# Side-chain swaps in a nanobody against a DUF600 family protein

The target was a DUF600 family protein from Eubacteriales: MKGFEDAFTDLQAEFVSLCMEYTNGNVDKIYIYIYQDTSQKMFNAIFVKGNDVIPAGNFADDEASDEFLSIGTKDINKLVELCDSYQQKCPNEYKLEFDVATHKFDASYRYDNYTKSGISPVSELMSWYGEIKKMV

The starting nanobody, numbered sequentially along its chain, was: QVQLVESGGGMVQPGGSLRLSCAASGFTFSRRAMSWVRRAPGKGPEWVSTISRDGDGINYADSVKGRFTISRDNAKNTLYLQMNSLKPEDTALYYCAALYGWNTLSHWGQGTQVTVSS

This is the structural model for those sequences.
């Protein structure tokens, strides 16, 4: 049986793989935002190509972007199920970074109260988008 | 090639008015609920207003209610925000965004700057 940390990392890598498939690998960096609590789940991504910072929905046509967002949002359930099966607390918030050329992966997590809606996933993603724009 | 291009920002004195526009292309504008989101210097982003695809469902943040009016013209693929009685607290970069579901911004633009200052 795979250890939790390895299984958790492998599952997060599936979200990177979804982004790689969606972009056809034609971006420099992938930033993945995942939020979940008892009332909502939200998946989104931001791509960097050269000096362009591109929201995932802006990257492709309407149908492709909706399918991408749908798949990623449904896949959040796999993260929750994995944490439950290993009796581990599941993060509310994931910020995943992947460098396409170097294959470097970084992740940061926030654990919060699931019944408290003081944090807006939309606001957090837009804040991160602003930070990413400053780096390019 | 999805594009959302905000315009109509600028400098205005307190009590003034501005009208923001957002030109949309590359997606089916009339099938999307649309939002304005703003980001003030040194603060996190704040939701401002949302309008349903048909224009019959409209919501505002408490901080702008009664002063701002969201509208859309589906024939012109354009979203609007009429901002009246502007305050220094309204100073921000204003983004136009399309929704996926009820809680996800699928498409958004680069924003237009609004500065309210004497």
């Amino acid at each position: 049986m795979k250890g939790f940390e390895d299984a958790f990392t492998d599952l997060q890598a599936e979200f990177v793989s979804l982004c790689m498939e969606y972009t056809n690998g034609n971006v420099d960096k992938i930033y993945i935002y995942i939020y979940q609590d008892t009332s909502q789940k939200m998946f989104n991504a931001i791509f960097v190509k050269g000096n362009d910072v591109i929201p995932a929905g802006n990257f492709a046509d309407d149908e492709a972007s909706d399918e991408f967002l749908s798949i990623g949002t449904k896949d959040i359930n796999k993260l929750v199920e994995l944490c439950d099966s290993y009796q581990q607390k599941c993060p509310n918030e994931y910020k995943l970074e992947f460098d396409v050329a170097t294959h470097k992966f970084d992740a940061s997590y926030r654990y919060d109260n699931y019944t408290k809606s003081g944090i807006s996933p939309v606001s957090e993603l837009m804040s991160w988008y602003g930070e990413i724009k400053k780096m390019v | 090639q999805v594009q959302l291009v905000e315009s109509g920002g600028g400098m205005v004195q307190p009590g003034g008015s501005l009208r923001l526009s957002c030109a949309a292309s590359g997606f089916t504008f009339s099938r999307r609920a649309m939002s304005w989101v703003r980001r003030a210097p040194g603060k996190g982003p704040e939701w401002v207003s949302t309008i349903s695809r048909d224009g019959d469902g409209i919501n505002y943040a408490d901080s702008v209610k009664g002063r701002f009016t969201i509208s859309r013209d589906n024939a012109k693929n354009t979203l609007y925000l009429q901002m009246n009685s502007l305050k220094p607290e309204d100073t921000a970069l204003y983004y136009c965004a399309a929704l996926y579901g009820w809680n996800t911004l699928s498409h958004w633009g680069q924003g237009t700057q609004v500065t309210v200052s004497s």

Every structure and outcome here came from computation, with nothing measured.

1. The first variant carried Arg32→Tyr, and it was predicted to bind far more weakly than its parent, the starting sequence. Arg32, in the binder's CDR1 loop, had formed salt bridges with the target's Asp62 and Asp66. Tyrosine has no positive charge to offer those acids, and in this variant apparently nothing made up for that. No reliable bound structure emerged, so the swap was dropped.

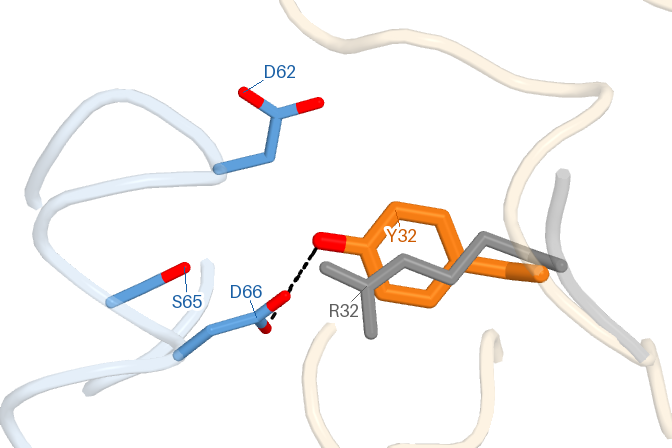
Arg32→Tyr, with the old side chain in gray, the new one in orange, and target residues Asp62, Ser65 and Asp66 in blue. Throughout, dashed lines are the polar contacts of just the one model drawn; the text counts only contacts that most of the models share.

2. Against the target, the Asn103→Ser variant performed far worse than the parent sequence in the prediction. In the binder's CDR3 loop, Asn103 had hydrogen-bonded to target Gln40 and the backbone of Lys41 while resting against Met42. Serine is also polar, but it may have been too short to reach both partners.

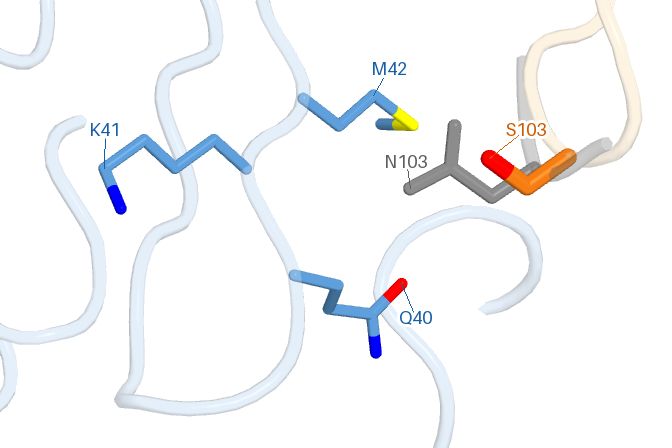
Asn103→Ser beside the target's Gln40, Lys41 and Met42.

3. Leu105→His appeared to impair predicted binding severely. This CDR3 leucine had lain against the target's Val122 and Met126, with its backbone hydrogen-bonded to target Asn44. The variant could not be placed with any certainty, but a polar ring was plausibly a poor match for such a greasy patch.

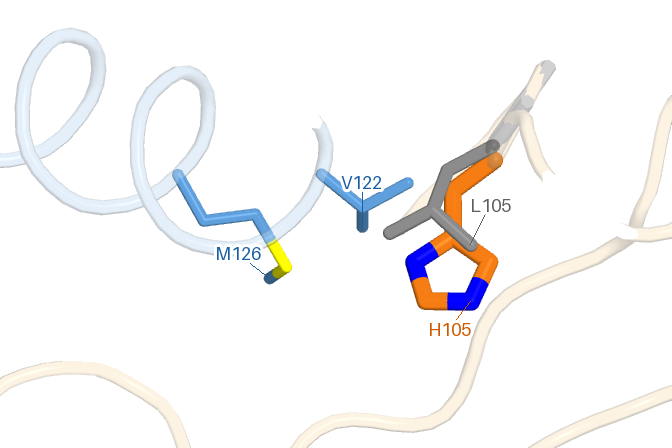
Leu105→His with target residues Val122 and Met126.

4. The Ser106→Asp variant probably bound the target much worse, according to the computation. Ser106, also in CDR3, had made a backbone-to-backbone hydrogen bond with target Gly57. Aspartate could in principle make the same bond, so that contact did not explain the loss. Negative charge near the target's Asp66 was one possible cause.

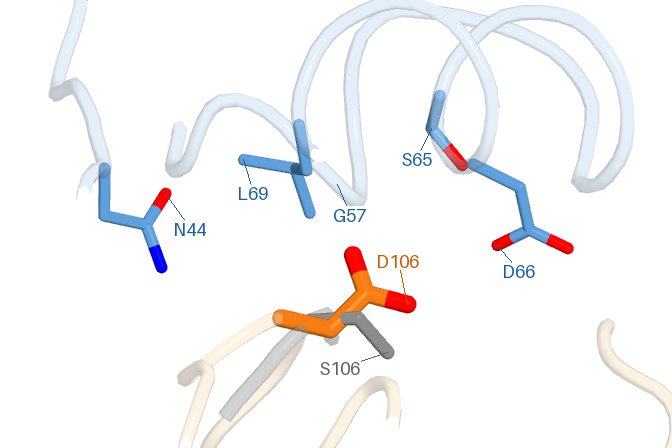
Ser106→Asp among the target's Asn44, Gly57, Ser65, Asp66 and Leu69.

5. Predicted affinity after Asn103→Val was sharply reduced. Valine might have preserved the contact with target Met42, but its side chain could not hydrogen-bond to Gln40 or the Lys41 backbone. Together with the serine result, this suggested that the position needed both the reach and the polarity of asparagine.

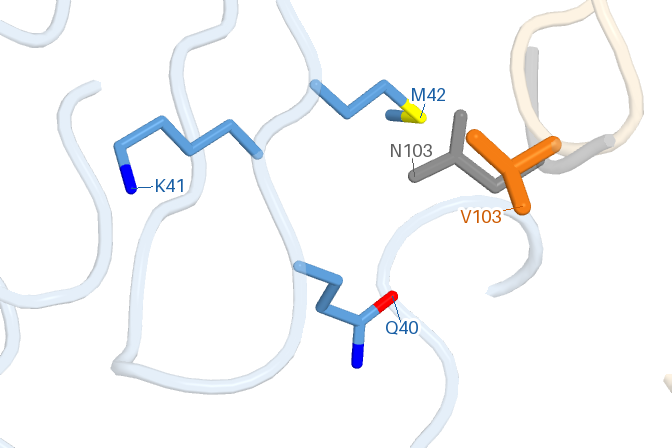
Asn103→Val next to target residues Gln40, Lys41 and Met42.

6. Carrying His107→Ser, the nanobody was expected to be a far weaker binder than the parent sequence. His107, at the end of CDR3, had leaned on target Gly57 and hydrogen-bonded to both its backbone and target Asp62. A small hydroxyl probably could not span those sites or cover the surface that the ring had covered.

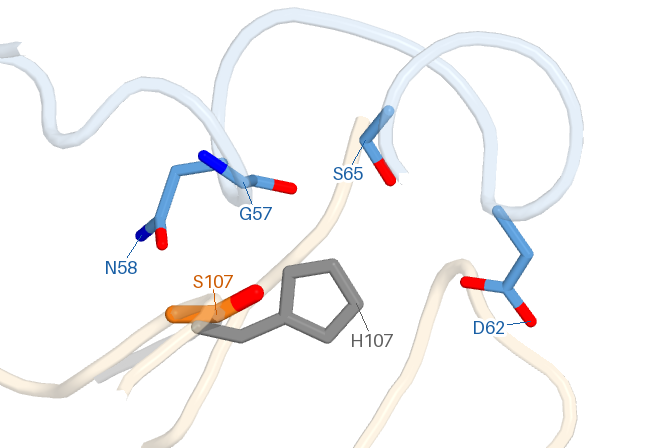
His107→Ser with the target's Gly57, Asn58, Asp62 and Ser65.

7. Next came His107→Phe, and this binder was predicted to bind far more weakly than the parent sequence. Phenylalanine kept a flat ring but lacked the nitrogens for hydrogen bonding to target Gly57 and Asp62. No convincing complex was found, and the likely lesson was that ring shape alone did not suffice here.

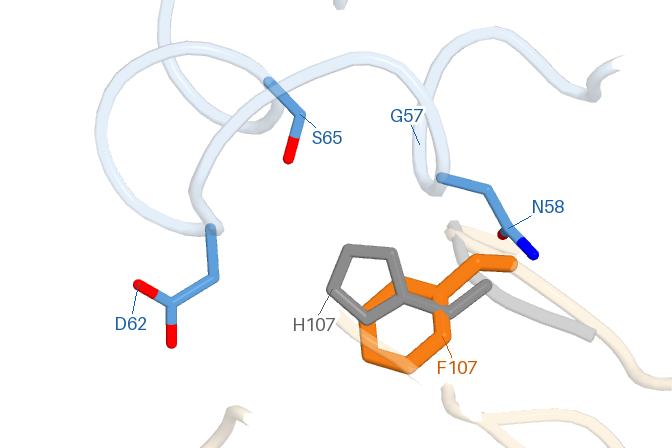
His107→Phe near target residues Gly57, Asn58, Asp62 and Ser65.

8. In the modelling, the Phe27→His + Arg32→Ile variant performed far worse than the parent sequence. Both CDR1 residues had faced the target's acidic patch, with Phe27 touching Asp62 and Arg32 pairing with Asp62 and Asp66. Isoleucine offered those acids neither charge nor a side-chain hydrogen bond, though the blame could not be divided between the swaps.

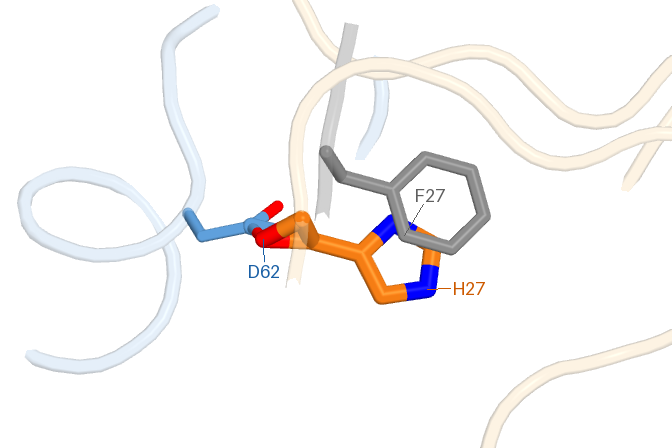
Phe27→His beside the target's Asp62.

9. Ser106→Glu appeared to weaken computed binding greatly. The serine's backbone bond to target Gly57 again offered no explanation, and the variant had no dependable bound arrangement to inspect. Since acids of both lengths had now fared badly, the position probably disfavored negative charge, perhaps because of the nearby nonpolar Leu69 of the target.

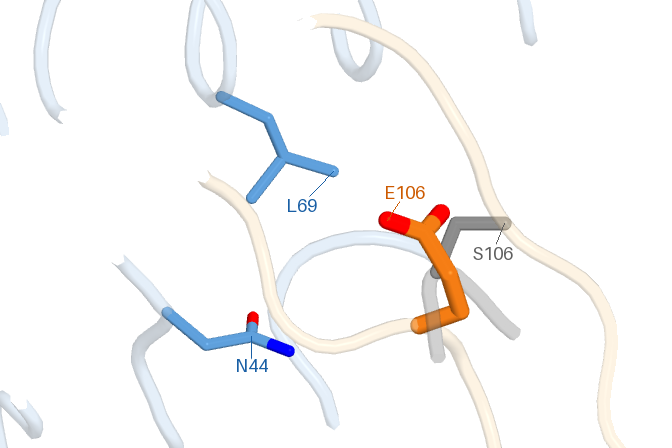
Ser106→Glu, laid onto the parent's pose, with target residues Asn44 and Leu69.

10. The Tyr100→Lys + Asn103→Ser variant probably bound much worse, going by the prediction. The ring of Tyr100, in CDR3, had lain along the target helix at Asp66, Leu69 and Ser70. Lysine might have paired with Asp66, at the cost of that broad surface. But Asn103→Ser had already been very damaging alone, so the lysine could not be judged. The starting sequence remained the parent.

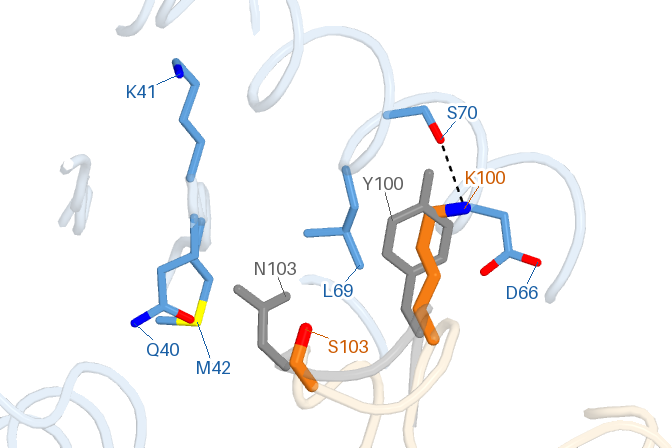
Tyr100→Lys + Asn103→Ser with the target's Gln40, Lys41, Met42, Asp66, Leu69 and Ser70.

11. Predicted affinity after Arg32→Tyr + Leu105→Ile improved, and both swaps entered the parent sequence. In place of the salt bridges, Tyr32 rested against target Asp62 and hydrogen-bonded to Asp66. Ile105 kept leucine's contacts with target Asn44, Val122 and Met126. Elsewhere, binder Thr28 gained a hydrogen bond to Asp62, binder Val37 met Met126, and binder Tyr100 bonded to the Asp66 backbone while no longer lying against target Ser70. The tyrosine alone had done badly, so isoleucine made the difference in that background, perhaps because its branched shape seated the loop differently. It was never tested with Arg32.

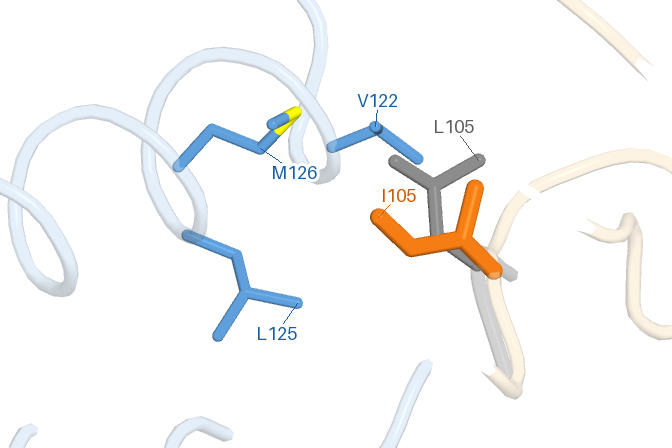
Leu105→Ile with target residues Val122, Leu125 and Met126.

12. With Asn103→Asp + Thr104→Trp, the nanobody was expected to be a far weaker binder than the new parent sequence. In CDR3, Thr104 had touched target Met42 and hydrogen-bonded to Asn44, and tryptophan may have been too bulky there. Aspartate, meanwhile, removed the amide that had bonded to target Gln40 and the Lys41 backbone. Either swap could have been responsible, and neither was kept.

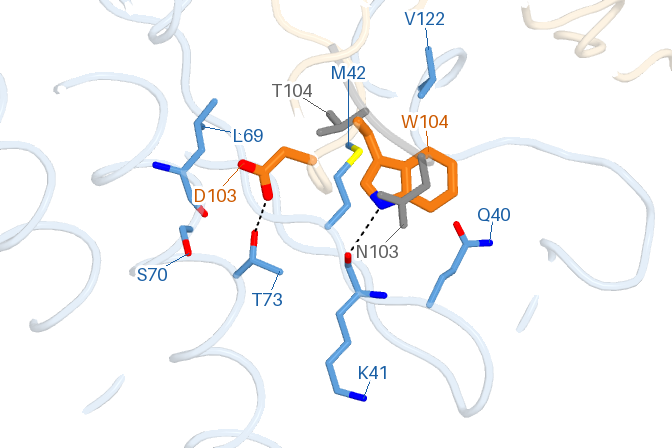
Asn103→Asp + Thr104→Trp among target residues including Gln40, Lys41, Met42, Leu69 and Val122.

13. Next came Ser106→Val, and this binder was predicted to bind more strongly than the parent sequence. Valine nestled against target Gly57, where serine had made a backbone hydrogen bond. Binder Arg31, Tyr32 and Tyr100 settled against target Asp62, Asp66 and Ser70, respectively, although Tyr100 lost its hydrogen bonds to the target backbone and binder Val2 left target Asn58. Set beside the two acids, the result suggested a site suited to a compact, uncharged side chain. Val106 was carried forward.

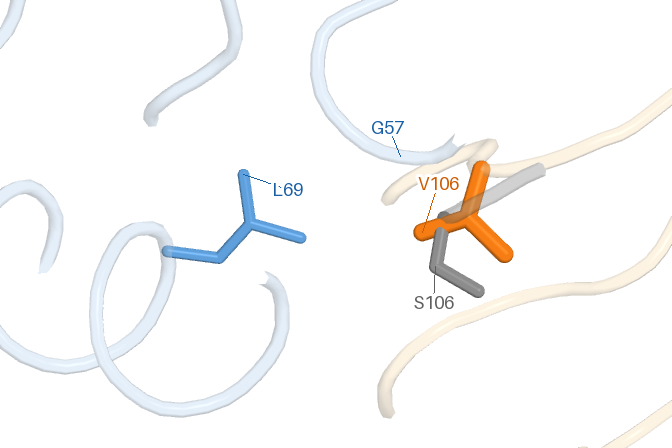
Ser106→Val beside the target's Gly57 and Leu69.

14. Against the target, the Thr104→Asn variant performed better than the parent sequence in the prediction. In that parent, Thr104 had simply touched target Met42, Asn44 and Leu69. Asparagine stayed against Met42 and hydrogen-bonded to Asn44 and the backbone of target Phe43. An amide can both donate and accept such bonds, which probably suited this strand. Binder Tyr100 regained its bonds to the target backbone and Val2 returned to Asn58, while binder Tyr32 and Pro45 lost contact with target Asp66 and Ser127, respectively. Asn104 joined the parent sequence.

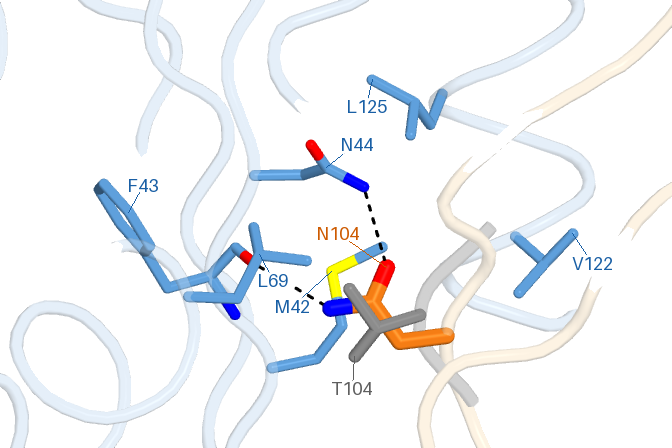
Thr104→Asn with target residues including Met42, Phe43, Asn44 and Leu69.

15. Tyr32→Pro appeared to impair modelled binding severely. Tyr32 had touched and hydrogen-bonded to target Asp62, whereas proline found no lasting partner. Binder Thr28 and Arg31 also lost contacts with Asp62, suggesting that the rigid proline had disturbed CDR1 more widely. Binder His107 gained hydrogen bonds to target Gly57 and Asp62, and binder Trp108 reached target Ile46, but these evidently did not compensate. Tyr32 stayed.

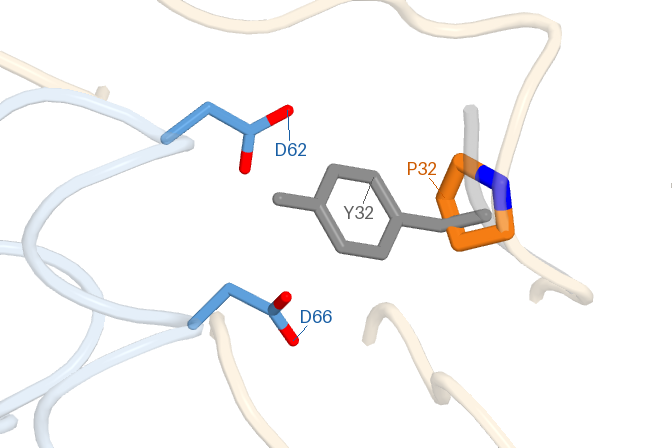
Tyr32→Pro near the target's Asp62 and Asp66.

16. The His107→Ser variant, now made from the updated parent sequence, probably bound much worse, by the computation. Here His107 had lain against target Gly57 and Asn58 and hydrogen-bonded to Asn58. Serine kept that bond but lost the close fit, which suggested that the ring's bulk mattered as well as its polarity. Other contacts shifted too: binder Thr28 and Arg31 lost contacts with target Asp62, while binder Phe27 reached it and Tyr32 bonded to target Asp66. The histidine was retained.

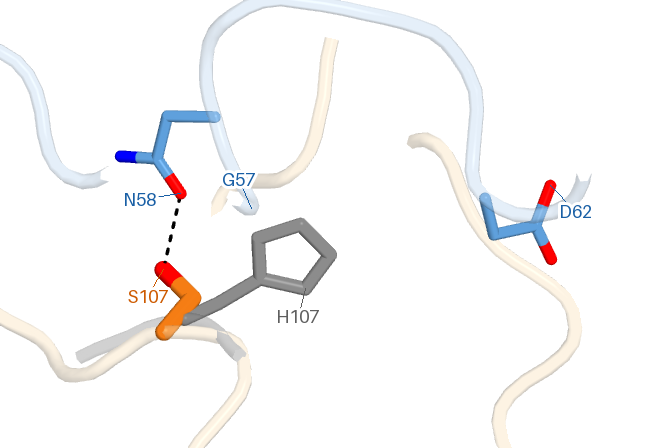
His107→Ser with target residues Gly57, Asn58 and Asp62.

17. Predicted affinity after Asn104→Gly fell steeply, and no trustworthy complex emerged. The swap removed the side chain that had touched target Met42 and bonded to Asn44 and the Phe43 backbone. Glycine may also have loosened CDR3, making its bound shape harder to hold. The parent sequence kept Asn104.

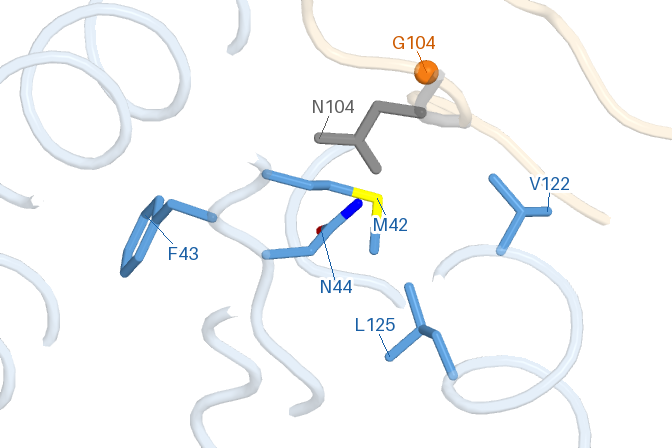
Asn104→Gly among the target's Met42, Phe43, Asn44, Val122 and Leu125.

The best design overall carried Arg32→Tyr + Thr104→Asn + Leu105→Ile + Ser106→Val. Its interface was modelled with confidence, and its predicted binding was far better than that of the starting nanobody.

Its sequence was: QVQLVESGGGMVQPGGSLRLSCAASGFTFSRYAMSWVRRAPGKGPEWVSTISRDGDGINYADSVKGRFTISRDNAKNTLYLQMNSLKPEDTALYYCAALYGWNNIVHWGQGTQVTVSS

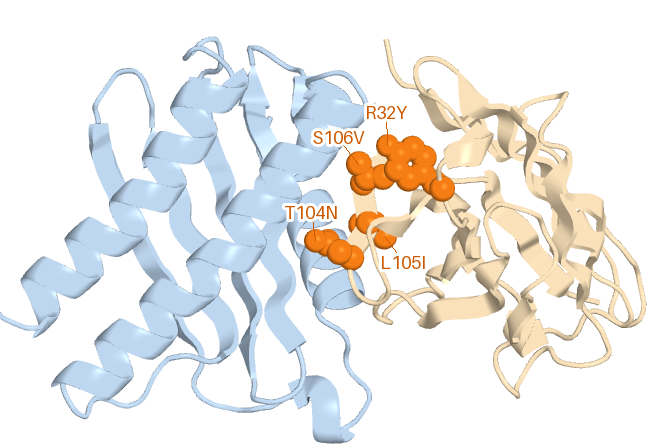
The whole final complex, with the target in pale blue, the binder in pale orange and the side chains that differ from the start as orange spheres.

So what did this target want from a binder? The predictions favored a CDR3 with polar side chains facing the target's strand and nonpolar ones facing its helices. Asparagines at binder positions 103 and 104 supplied hydrogen bonds along the target from Gln40 to Asn44. Isoleucine at 105 fitted target Val122, Leu125 and Met126, and valine at 106 met target Gly57 and Leu69. Histidine at 107 offered both a ring and a hydrogen bond around target Gly57 and Asn58.

In CDR1, the predictions favored hydrogen-bond donors facing target Asp62 and Asp66: Thr28, Arg31 and Tyr32, the last only in company with Ile105. Binder Tyr100 lay along the same helix, and the framework residues Val37, Pro45, Tyr95 and Trp108 surrounded target Met126, although no variant isolated their contributions.

The predictions disfavored serine or valine at binder position 103, glycine at 104, histidine at 105, acids at 106, serine or phenylalanine at 107, and proline at 32. They favored modest changes of shape and polarity at positions 104 to 106, each judged in the sequence that carried it.